# Designing a minibinder for a YhgA-like transposase

This site on a YhgA-like transposase from Gammaproteobacteria mixes aromatic and aliphatic side chains with charged ones, mostly acidic. A binder has to cover the nonpolar surface without stranding polar groups away from water.

Target sequence: MSHDQNFKNLILDYPRAALEFFAREEIESIPPTARITPVRQEQLQDRLGEHFRELDTPLLVESPEGEKEAVLFILEEETTTWHFSIHRLARYCLDLAELLETERVVPVVIFLKPGQYPRSLYLGTTRNTYLGFRFVTADLGT

Starting two-helix binder: SAEADRERRQLESRLDFLRRFKPLVQDYGRDSGRDGSPAFRKLIRAIENRIRRVERALAELDRQQ

Folding the sequences together gives this model.
């Protein structure tokens, strides 16, 4: 069993604690009436195809009023830049936003080892940015 | 048996991850000022509980030999 599977199982068993601990900057407190559920793998696999990583952990947070927020947990065990792709992460977030019909999408990447990673992606020219992408980081390997 | 050997390897891999992950979460919680929160305590407790369960499963496999 890979380390990603152990991490995913921990998140799925304790999603409220994981959200409040790792995504604290974006998730101050989750009301007790909110429902937290994993996004079904079948829906993700259909959208991502060969880029699907079963062990990435998207959670859907729903208020009783129907407001939705998606939080995507990604564990990066290895520090090489070829394993982490900010373009893949941005694509994943856009797919989640489309699938769940919400723009409230928070990517959280947990790095187990130190390394240099792109922290943002901007599409555009020297004159204008047409898409800006950033993500929450938990640098556990420092 | 081959089944027991596979189970042992899986448990040992899981234990290795959990034992390495716990101090990383503790260090991150301290360095980011989150080690006093209920979320931190719950996550650490969860990791510890999983370690105990894996250790018990490994001990049971040892007794069966």
């Amino acid at each position: 069993m890979s380390h990603d599977q152990n991490f995913k199982n921990l998140i799925l068993d304790y999603p409220r604690a994981a959200l409040e601990f790792f995504a604290r900057e974006e998730i101050e407190s989750i009301p007790p009436t909110a429902r937290i559920t994993p996004v079904r793998q079948e829906q993700l696999q259909d959208r991502l195809g060969e880029h699907f990583r079963e062990l990435d952990t998207p959670l859907l947070v729903e208020s009783p009023e129907g407001e939705k927020e998606a939080v995507l947990f990604i564990l990066e065990e290895e520090t090489t830049t070829w394993h982490f792709s900010i373009h893949r992460l941005a694509r994943y977030c856009l797919d989640l936003a489309e699938l769940l019909e919400t723009e409230r999408v928070v990517p959280v990447v947990i790095f187990l080892k130190p390394g240099q990673y792109p922290r943002s992606l901007y599409l555009g020219t020297t004159r204008n940015t047409y898409l800006g992408f950033r993500f929450v980081t938990a640098d556990l390997g420092t | 048996s081959a089944e027991a050997d596979r189970e042992r390897r899986q448990l040992e891999s899981r234990l290795d991850f959990l034992r390495r992950f716990k101090p990383l979460v503790q260090d991150y919680g301290r360095d980011s000022g989150r080690d006093g929160s209920p979320a931190f305590r719950k996550l650490i407790r969860a990791i510890e509980n999983r370690i105990r369960r894996v250790e018990r499963a490994l001990a049971e496999l040892d007794r069966q030999q």

All structures here are model-generated, and every effect on binding is predicted from them rather than measured. Each design mutates the incumbent, the best binder so far.

## Design 1

Gly29→Val, Lys42→Val and Arg50→Tyr make predicted binding weaker. Both valines find nonpolar contacts, but Tyr50 on helix 2 trades the arginine's salt bridge with target Asp13 for a hydrogen bond. The binder's loop residue Arg34 also stops resting against target Phe21 and Arg24. Either loss could contribute.

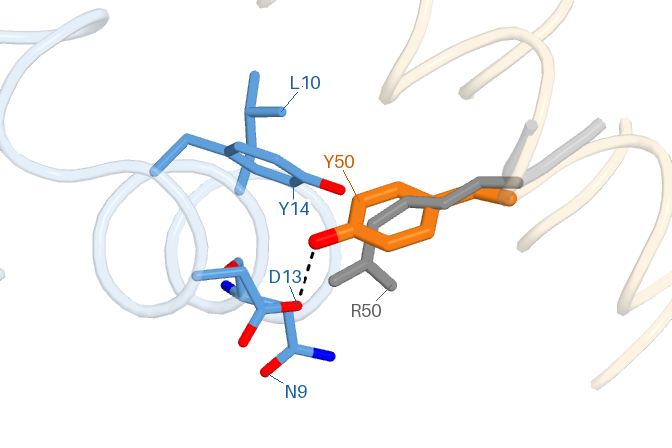
Arg50→Tyr, with the old side chain gray, the new one orange, and target Asn9, Leu10, Asp13 and Tyr14 blue. Here and below, any dashes link polar atoms that lie close in one sampled model; the text follows the consensus of the predictions, so the two can differ.

## Design 2

With Arg34→Leu, Ala39→Gly and Gln65→Ser, predicted binding is far weaker, and no reliable pose emerges. In the incumbent, Arg34 pairs with target Glu25, and Ala39 sits against target Ala17, Glu20 and Phe21. Glycine removes that methyl group and may loosen helix 2.

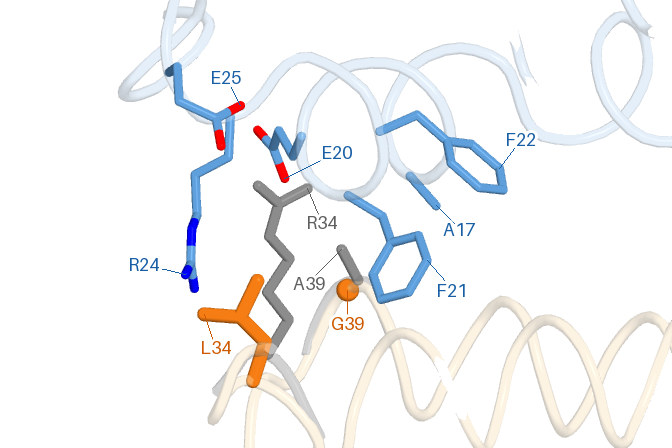
Arg34→Leu and Ala39→Gly, overlaid on the earlier pose, near target Ala17, Phe21 and Glu25.

## Design 3

Phe21→His, Val25→Phe and Phe40→Leu leave predicted binding far weaker, with no convincing docked arrangement. The binder's Phe21 normally lies among target Phe7, Leu10, Leu112 and Leu140, a greasy pocket that probably suits polar histidine poorly. The other mutations reshape side chains that meet target Phe21.

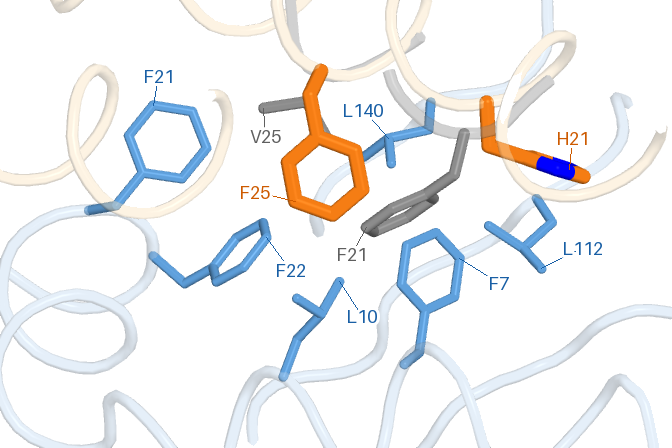
Phe21→His and Val25→Phe beside target Phe7, Leu10, Phe21 and Leu140.

## Design 4

After Tyr28→Glu, Leu43→Val and Ala46→Phe, predicted binding is much weaker and the binder's placement uncertain. Glutamate puts a charge where a ring covered target Phe21, Ala138 and Leu140, while the shorter valine may fall short of target Phe21 and Phe22.

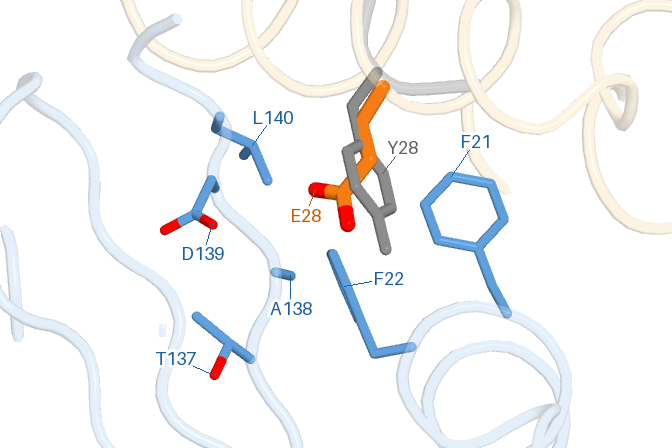
Tyr28→Glu, superimposed on the earlier pose, with target Phe21, Ala138 and Leu140.

## Design 5

Phe17→Tyr, Ile47→Lys and Arg50→Ala give far weaker predicted binding, without a dependable pose. Lysine brings charge to a nonpolar contact with target Leu10, and tyrosine adds a hydroxyl near target His3, Asn6 and Phe7. Either may be costly to bury, though neither is tested apart from the loss of Arg50.

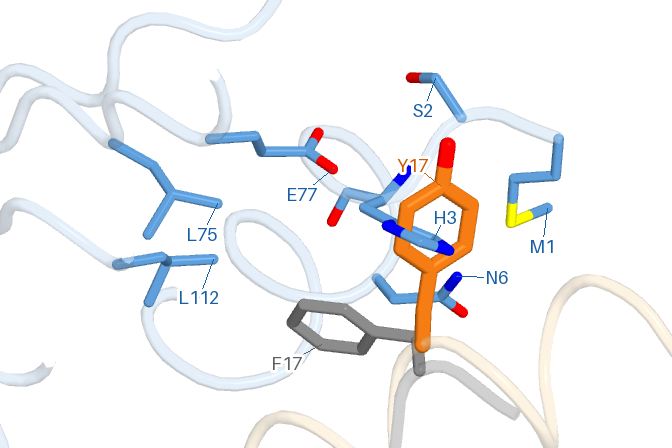
Phe17→Tyr, laid onto the earlier pose, near target Met1, His3 and Asn6.

## Design 6

Combining Phe21→Thr, Arg34→Ile and Arg50→Tyr makes predicted binding far weaker. There is no trustworthy complex to inspect, but small, polar threonine probably underfills the pocket around target Phe7 and Leu10. The arginines that paired with target Glu25 and Asp13 are also gone.

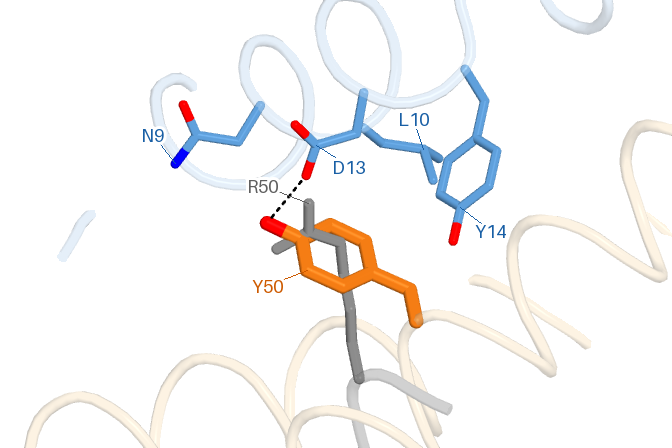
Arg50→Tyr beside target Asn9, Leu10, Asp13 and Tyr14.

## Design 7

Val25→Ile, Phe40→Tyr and Ala46→Ile leave predicted binding about the same. Ile25 extends to target Phe22, Tyr40 stays on target Phe21, and Ile46 stays on target Tyr14. Gains and losses elsewhere, including binder Ile47 leaving target Leu10, may cancel. The starting binder remains the incumbent.

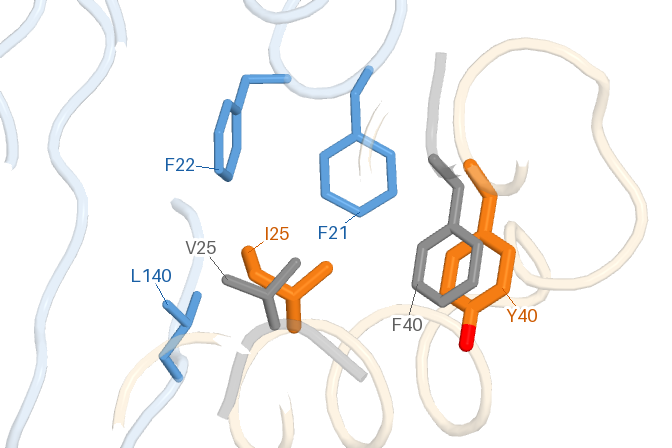
Val25→Ile and Phe40→Tyr with target Phe21, Phe22 and Leu140.

## Design 8

With Ser13→Asp, Arg14→Ala and Phe40→Tyr, predicted binding is stronger, and this becomes the incumbent. The contacts do not explain why. Positions 13 and 14 on helix 1 give up hydrogen bonds to target Met1 and Asn6, while Tyr40 simply keeps an aromatic ring against target Phe21.

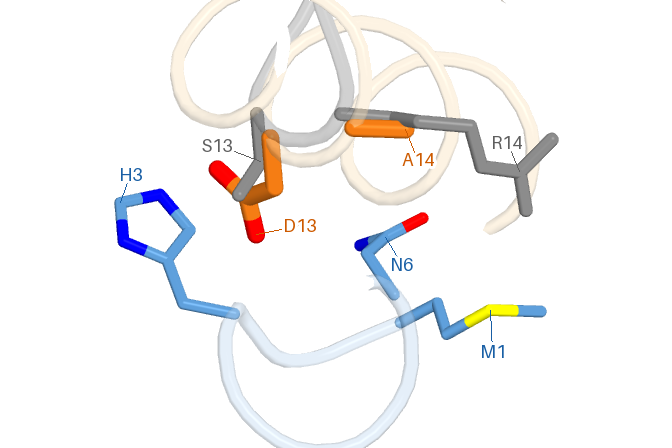
Arg14→Ala and Ser13→Asp near target Met1, His3 and Asn6.

## Design 9

Asp31→Arg and Leu43→Phe produce stronger predicted binding and are carried forward. Phe43 keeps leucine's contacts with target Phe21 and Phe22 and adds Leu10, Ala17 and Ala18, apparently filling that nonpolar hollow better. Arg31 hydrogen-bonds to the backbone of target Asp139 and lies against Thr142, which aspartate only grazed. Binder Lys42 and Arg53 also gain salt bridges to target Glu20 and Asp13. Neither mutation can be credited alone.

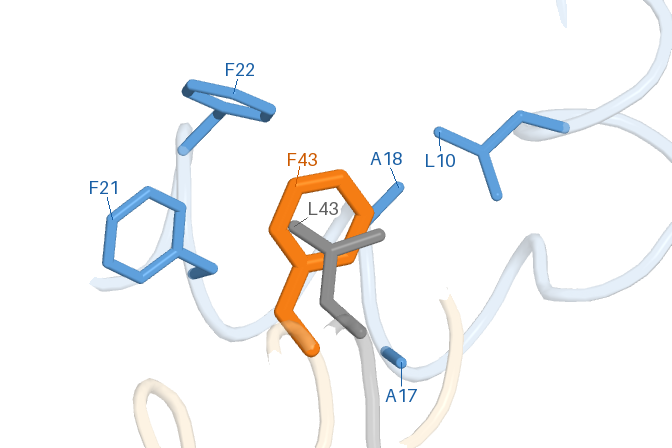
Leu43→Phe among target Leu10, Ala17, Ala18, Phe21 and Phe22.

## Design 10

Under Arg31→Val, Ala46→Arg and Arg53→Met, predicted binding is weaker. The nonpolar replacements lose the hydrogen bond to target Asp139 and the salt bridge to target Asp13, while Arg46 still touches target Tyr14. The pose shifts, perhaps for want of those polar links.

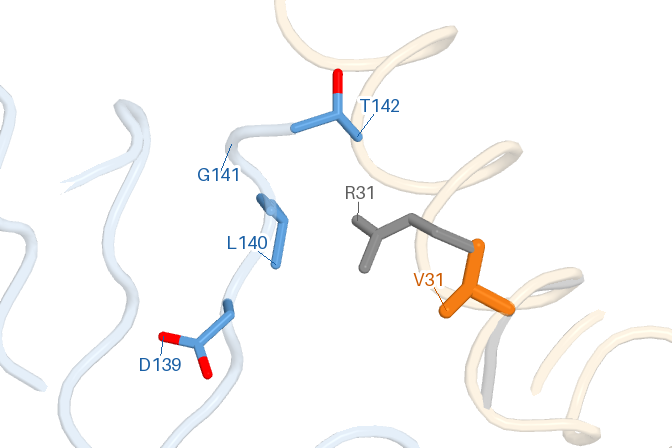
Arg31→Val beside target Asp139, Leu140, Gly141 and Thr142.

## Design 11

Phe43→Tyr, Ile47→Gln and Asn49→Tyr make predicted binding far weaker. Tyr43 loses touch with target Leu10, and Gln47 sets a polar side chain against that same leucine. Tyr49 hardly reaches the target. The likely cost is burying a hydroxyl and an amide in nonpolar surroundings.

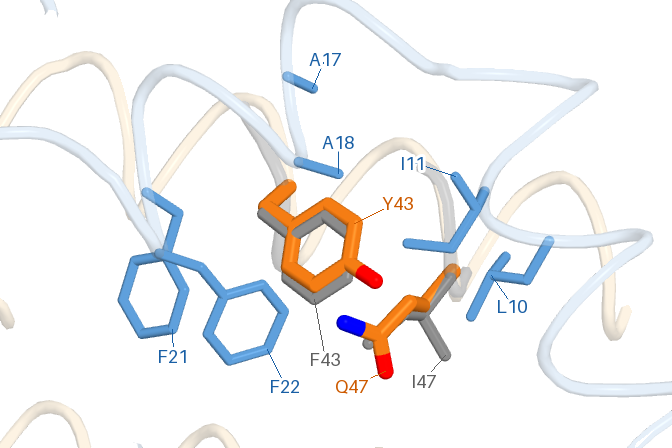
Phe43→Tyr and Ile47→Gln with target Leu10, Ala18, Phe21 and Phe22.

## Design 12

After Arg31→Asp and Arg50→Ile, predicted binding is essentially unchanged, so the incumbent stays. Position 31 lets go of the target, and position 50 loses its salt bridge to target Asp13. Ile50 lies against target Leu10 and Tyr14, and binder Asn49 gains a hydrogen bond to that tyrosine, which may compensate.

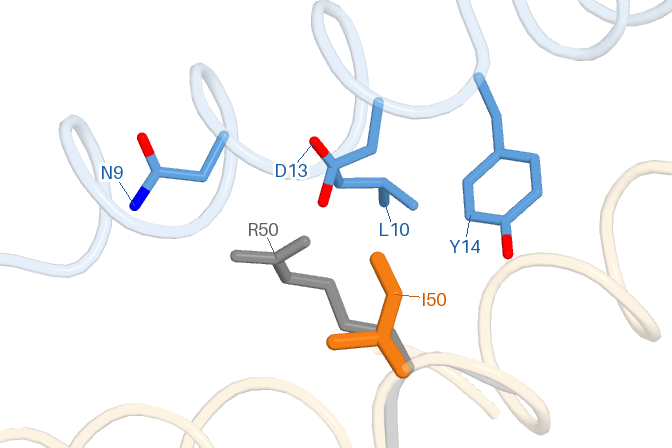
Arg50→Ile near target Asn9, Leu10, Asp13 and Tyr14.

## Design 13

Ala46→Leu and Arg53→Pro result in weaker predicted binding. Leucine meets target Tyr14 just as alanine did. Proline removes a salt bridge to target Asp13 and, lacking a backbone amide hydrogen, may also disturb helix 2.

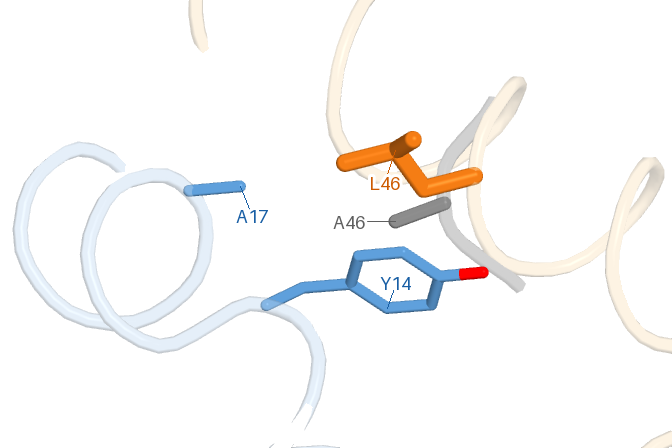
Ala46→Leu beside target Tyr14 and Ala17.

## Design 14

With Gln10→Asp, Asp13→Ser and Arg50→Ala, predicted binding is stronger, giving a new incumbent. Asp10 keeps its contact with target Met1, and the restored Ser13 adds side-chain and backbone hydrogen bonds to target Asn6. Ala50 surrenders a salt bridge, but binder Arg53 still pairs with target Asp13. Binder Leu18, Lys42 and Asn49 gain packing, which suggests a closer fit without revealing which mutation is responsible.

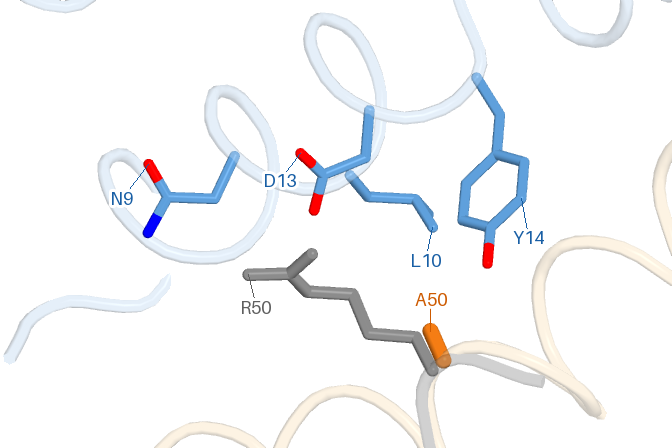
Arg50→Ala with target Asn9, Leu10, Asp13 and Tyr14.

## Design 15

Arg34→Leu and Arg53→Lys hold predicted binding roughly level and are not kept. Lysine preserves the salt bridge to target Asp13. Leu34 loses arginine's polar bonds but rests on target Phe21 and Arg24, so the pairing with target Glu25 looks dispensable here.

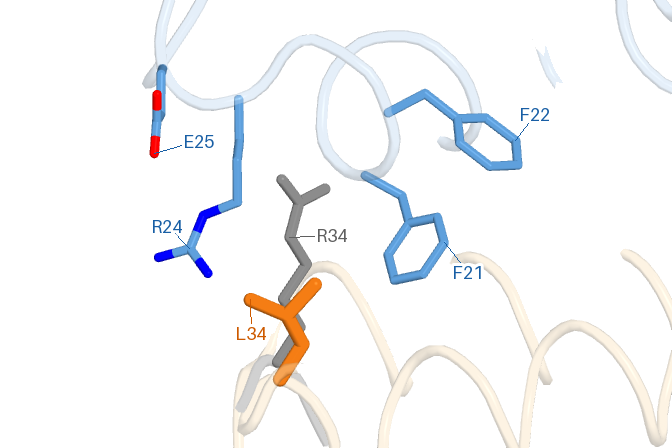
Arg34→Leu near target Phe21, Phe22, Arg24 and Glu25.

## Design 16

Asp10→Pro, Ala14→Gly and Ala46→Pro lead to far weaker predicted binding. Position 10 leaves target Met1, and binder Ser13 loses its bonds to target Asn6. Although Pro46 still touches target Tyr14, proline and glycine favor helices poorly and may unsettle the scaffold.

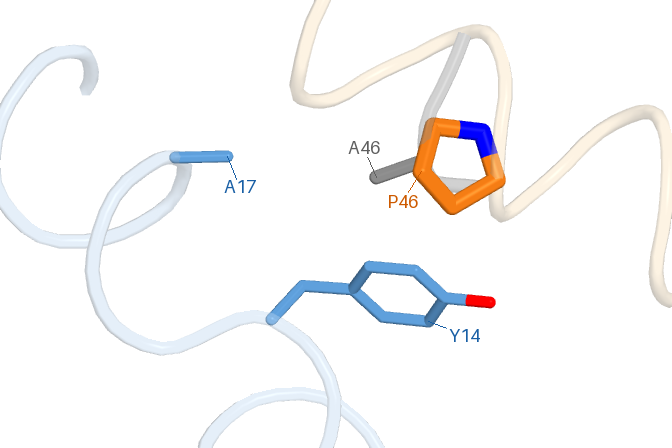
Ala46→Pro beside target Tyr14 and Ala17.

## Design 17

Following Asp27→Gln, Tyr28→Phe and Ser37→Glu, predicted binding is much the same, and the incumbent stands. Phe28 retains contact with target Phe21, Ala138 and Leu140 and adds Asp139, suggesting that the ring matters more than its hydroxyl. The other two positions stay peripheral.

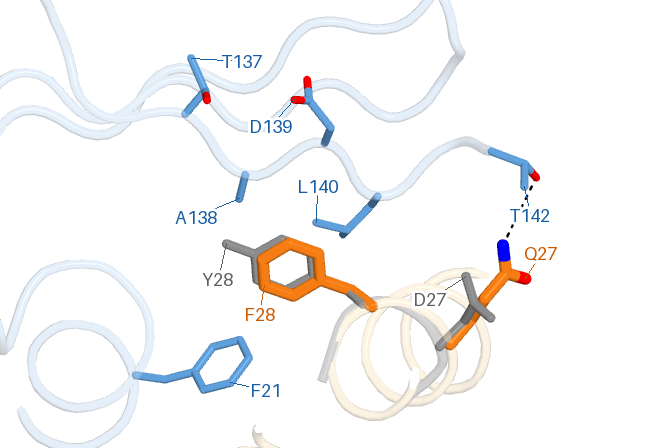
Tyr28→Phe and Asp27→Gln with target Phe21, Ala138, Leu140 and Thr142.

## Design 18

Phe17→Pro, Arg31→Glu and Tyr40→Ala make predicted binding much weaker. Proline removes the ring that covered target His3, Asn6 and Phe7 and may kink helix 1, where Ser13 loses its bonds to target Asn6. Glu31 forfeits the hydrogen bond to target Asp139, and Ala40 offers target Phe21 less surface.

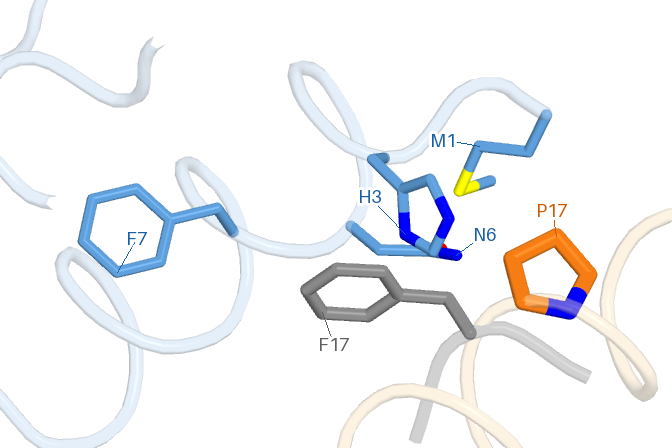
Phe17→Pro near target Met1, His3, Asn6 and Phe7.

## Design 19

With Val25→Leu and Ala50→Val, predicted binding is far weaker. Leu25 reaches target Phe22 and Val50 meets target Tyr14, while binder Lys42 and Asn49 lose packing against target Ala17 and Tyr14. Crowding is possible, but isoleucine is tolerated at each position in earlier designs, and the contacts do not explain so large a drop.

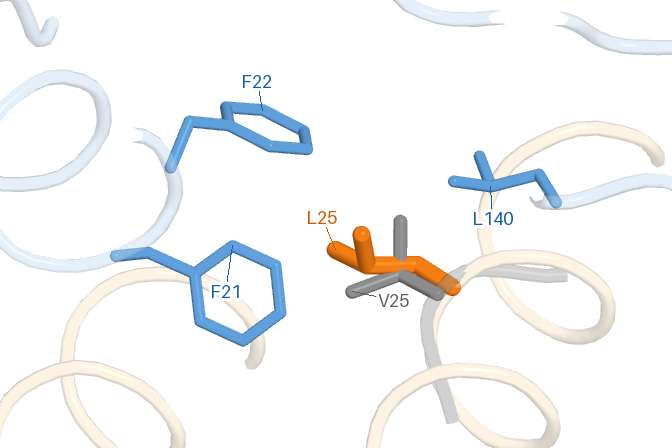
Val25→Leu beside target Phe21, Phe22 and Leu140.

## The resulting binder

Design 14 is the best overall, with a confidently modelled interface and far stronger predicted binding than the start. It carries Gln10→Asp, Arg14→Ala, Asp31→Arg, Phe40→Tyr, Leu43→Phe and Arg50→Ala.

Final sequence: SAEADRERRDLESALDFLRRFKPLVQDYGRRSGRDGSPAYRKFIRAIENAIRRVERALAELDRQQ

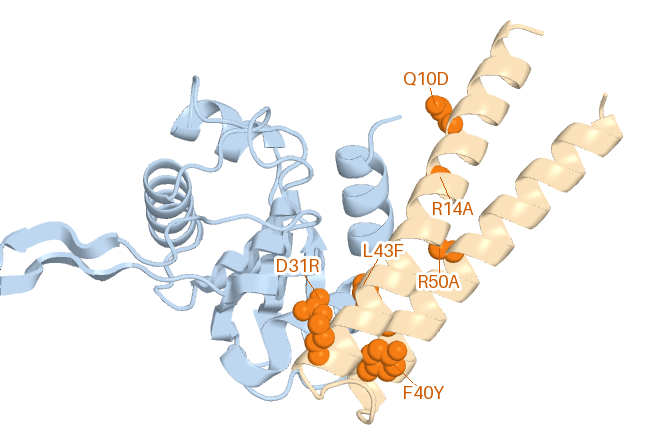
The final complex, with the target pale blue, the binder pale orange, and side chains that differ from the start as orange spheres.

## What this target wants

The predictions favor an aromatic, nonpolar core, though grouped mutations make each assignment an inference. On helix 1, Phe17 and Phe21 cover the region around target Phe7, while Val25 and either tyrosine or phenylalanine at 28 meet target Phe21. On helix 2, an aromatic ring at 40, phenylalanine at 43 and isoleucine at 47 span the surface from target Phe21 to Leu10.

Around that core, the models favor serine at 13 for target Met1 and Asn6, and arginine or lysine at 53 for target Asp13. Arginines at binder positions 31, 34 and 50 appear replaceable in some combinations.

Predicted binding argues against polar or smaller replacements in the core, against proline or glycine substitutions in the helices, and against combining leucine at 25 with valine at 50.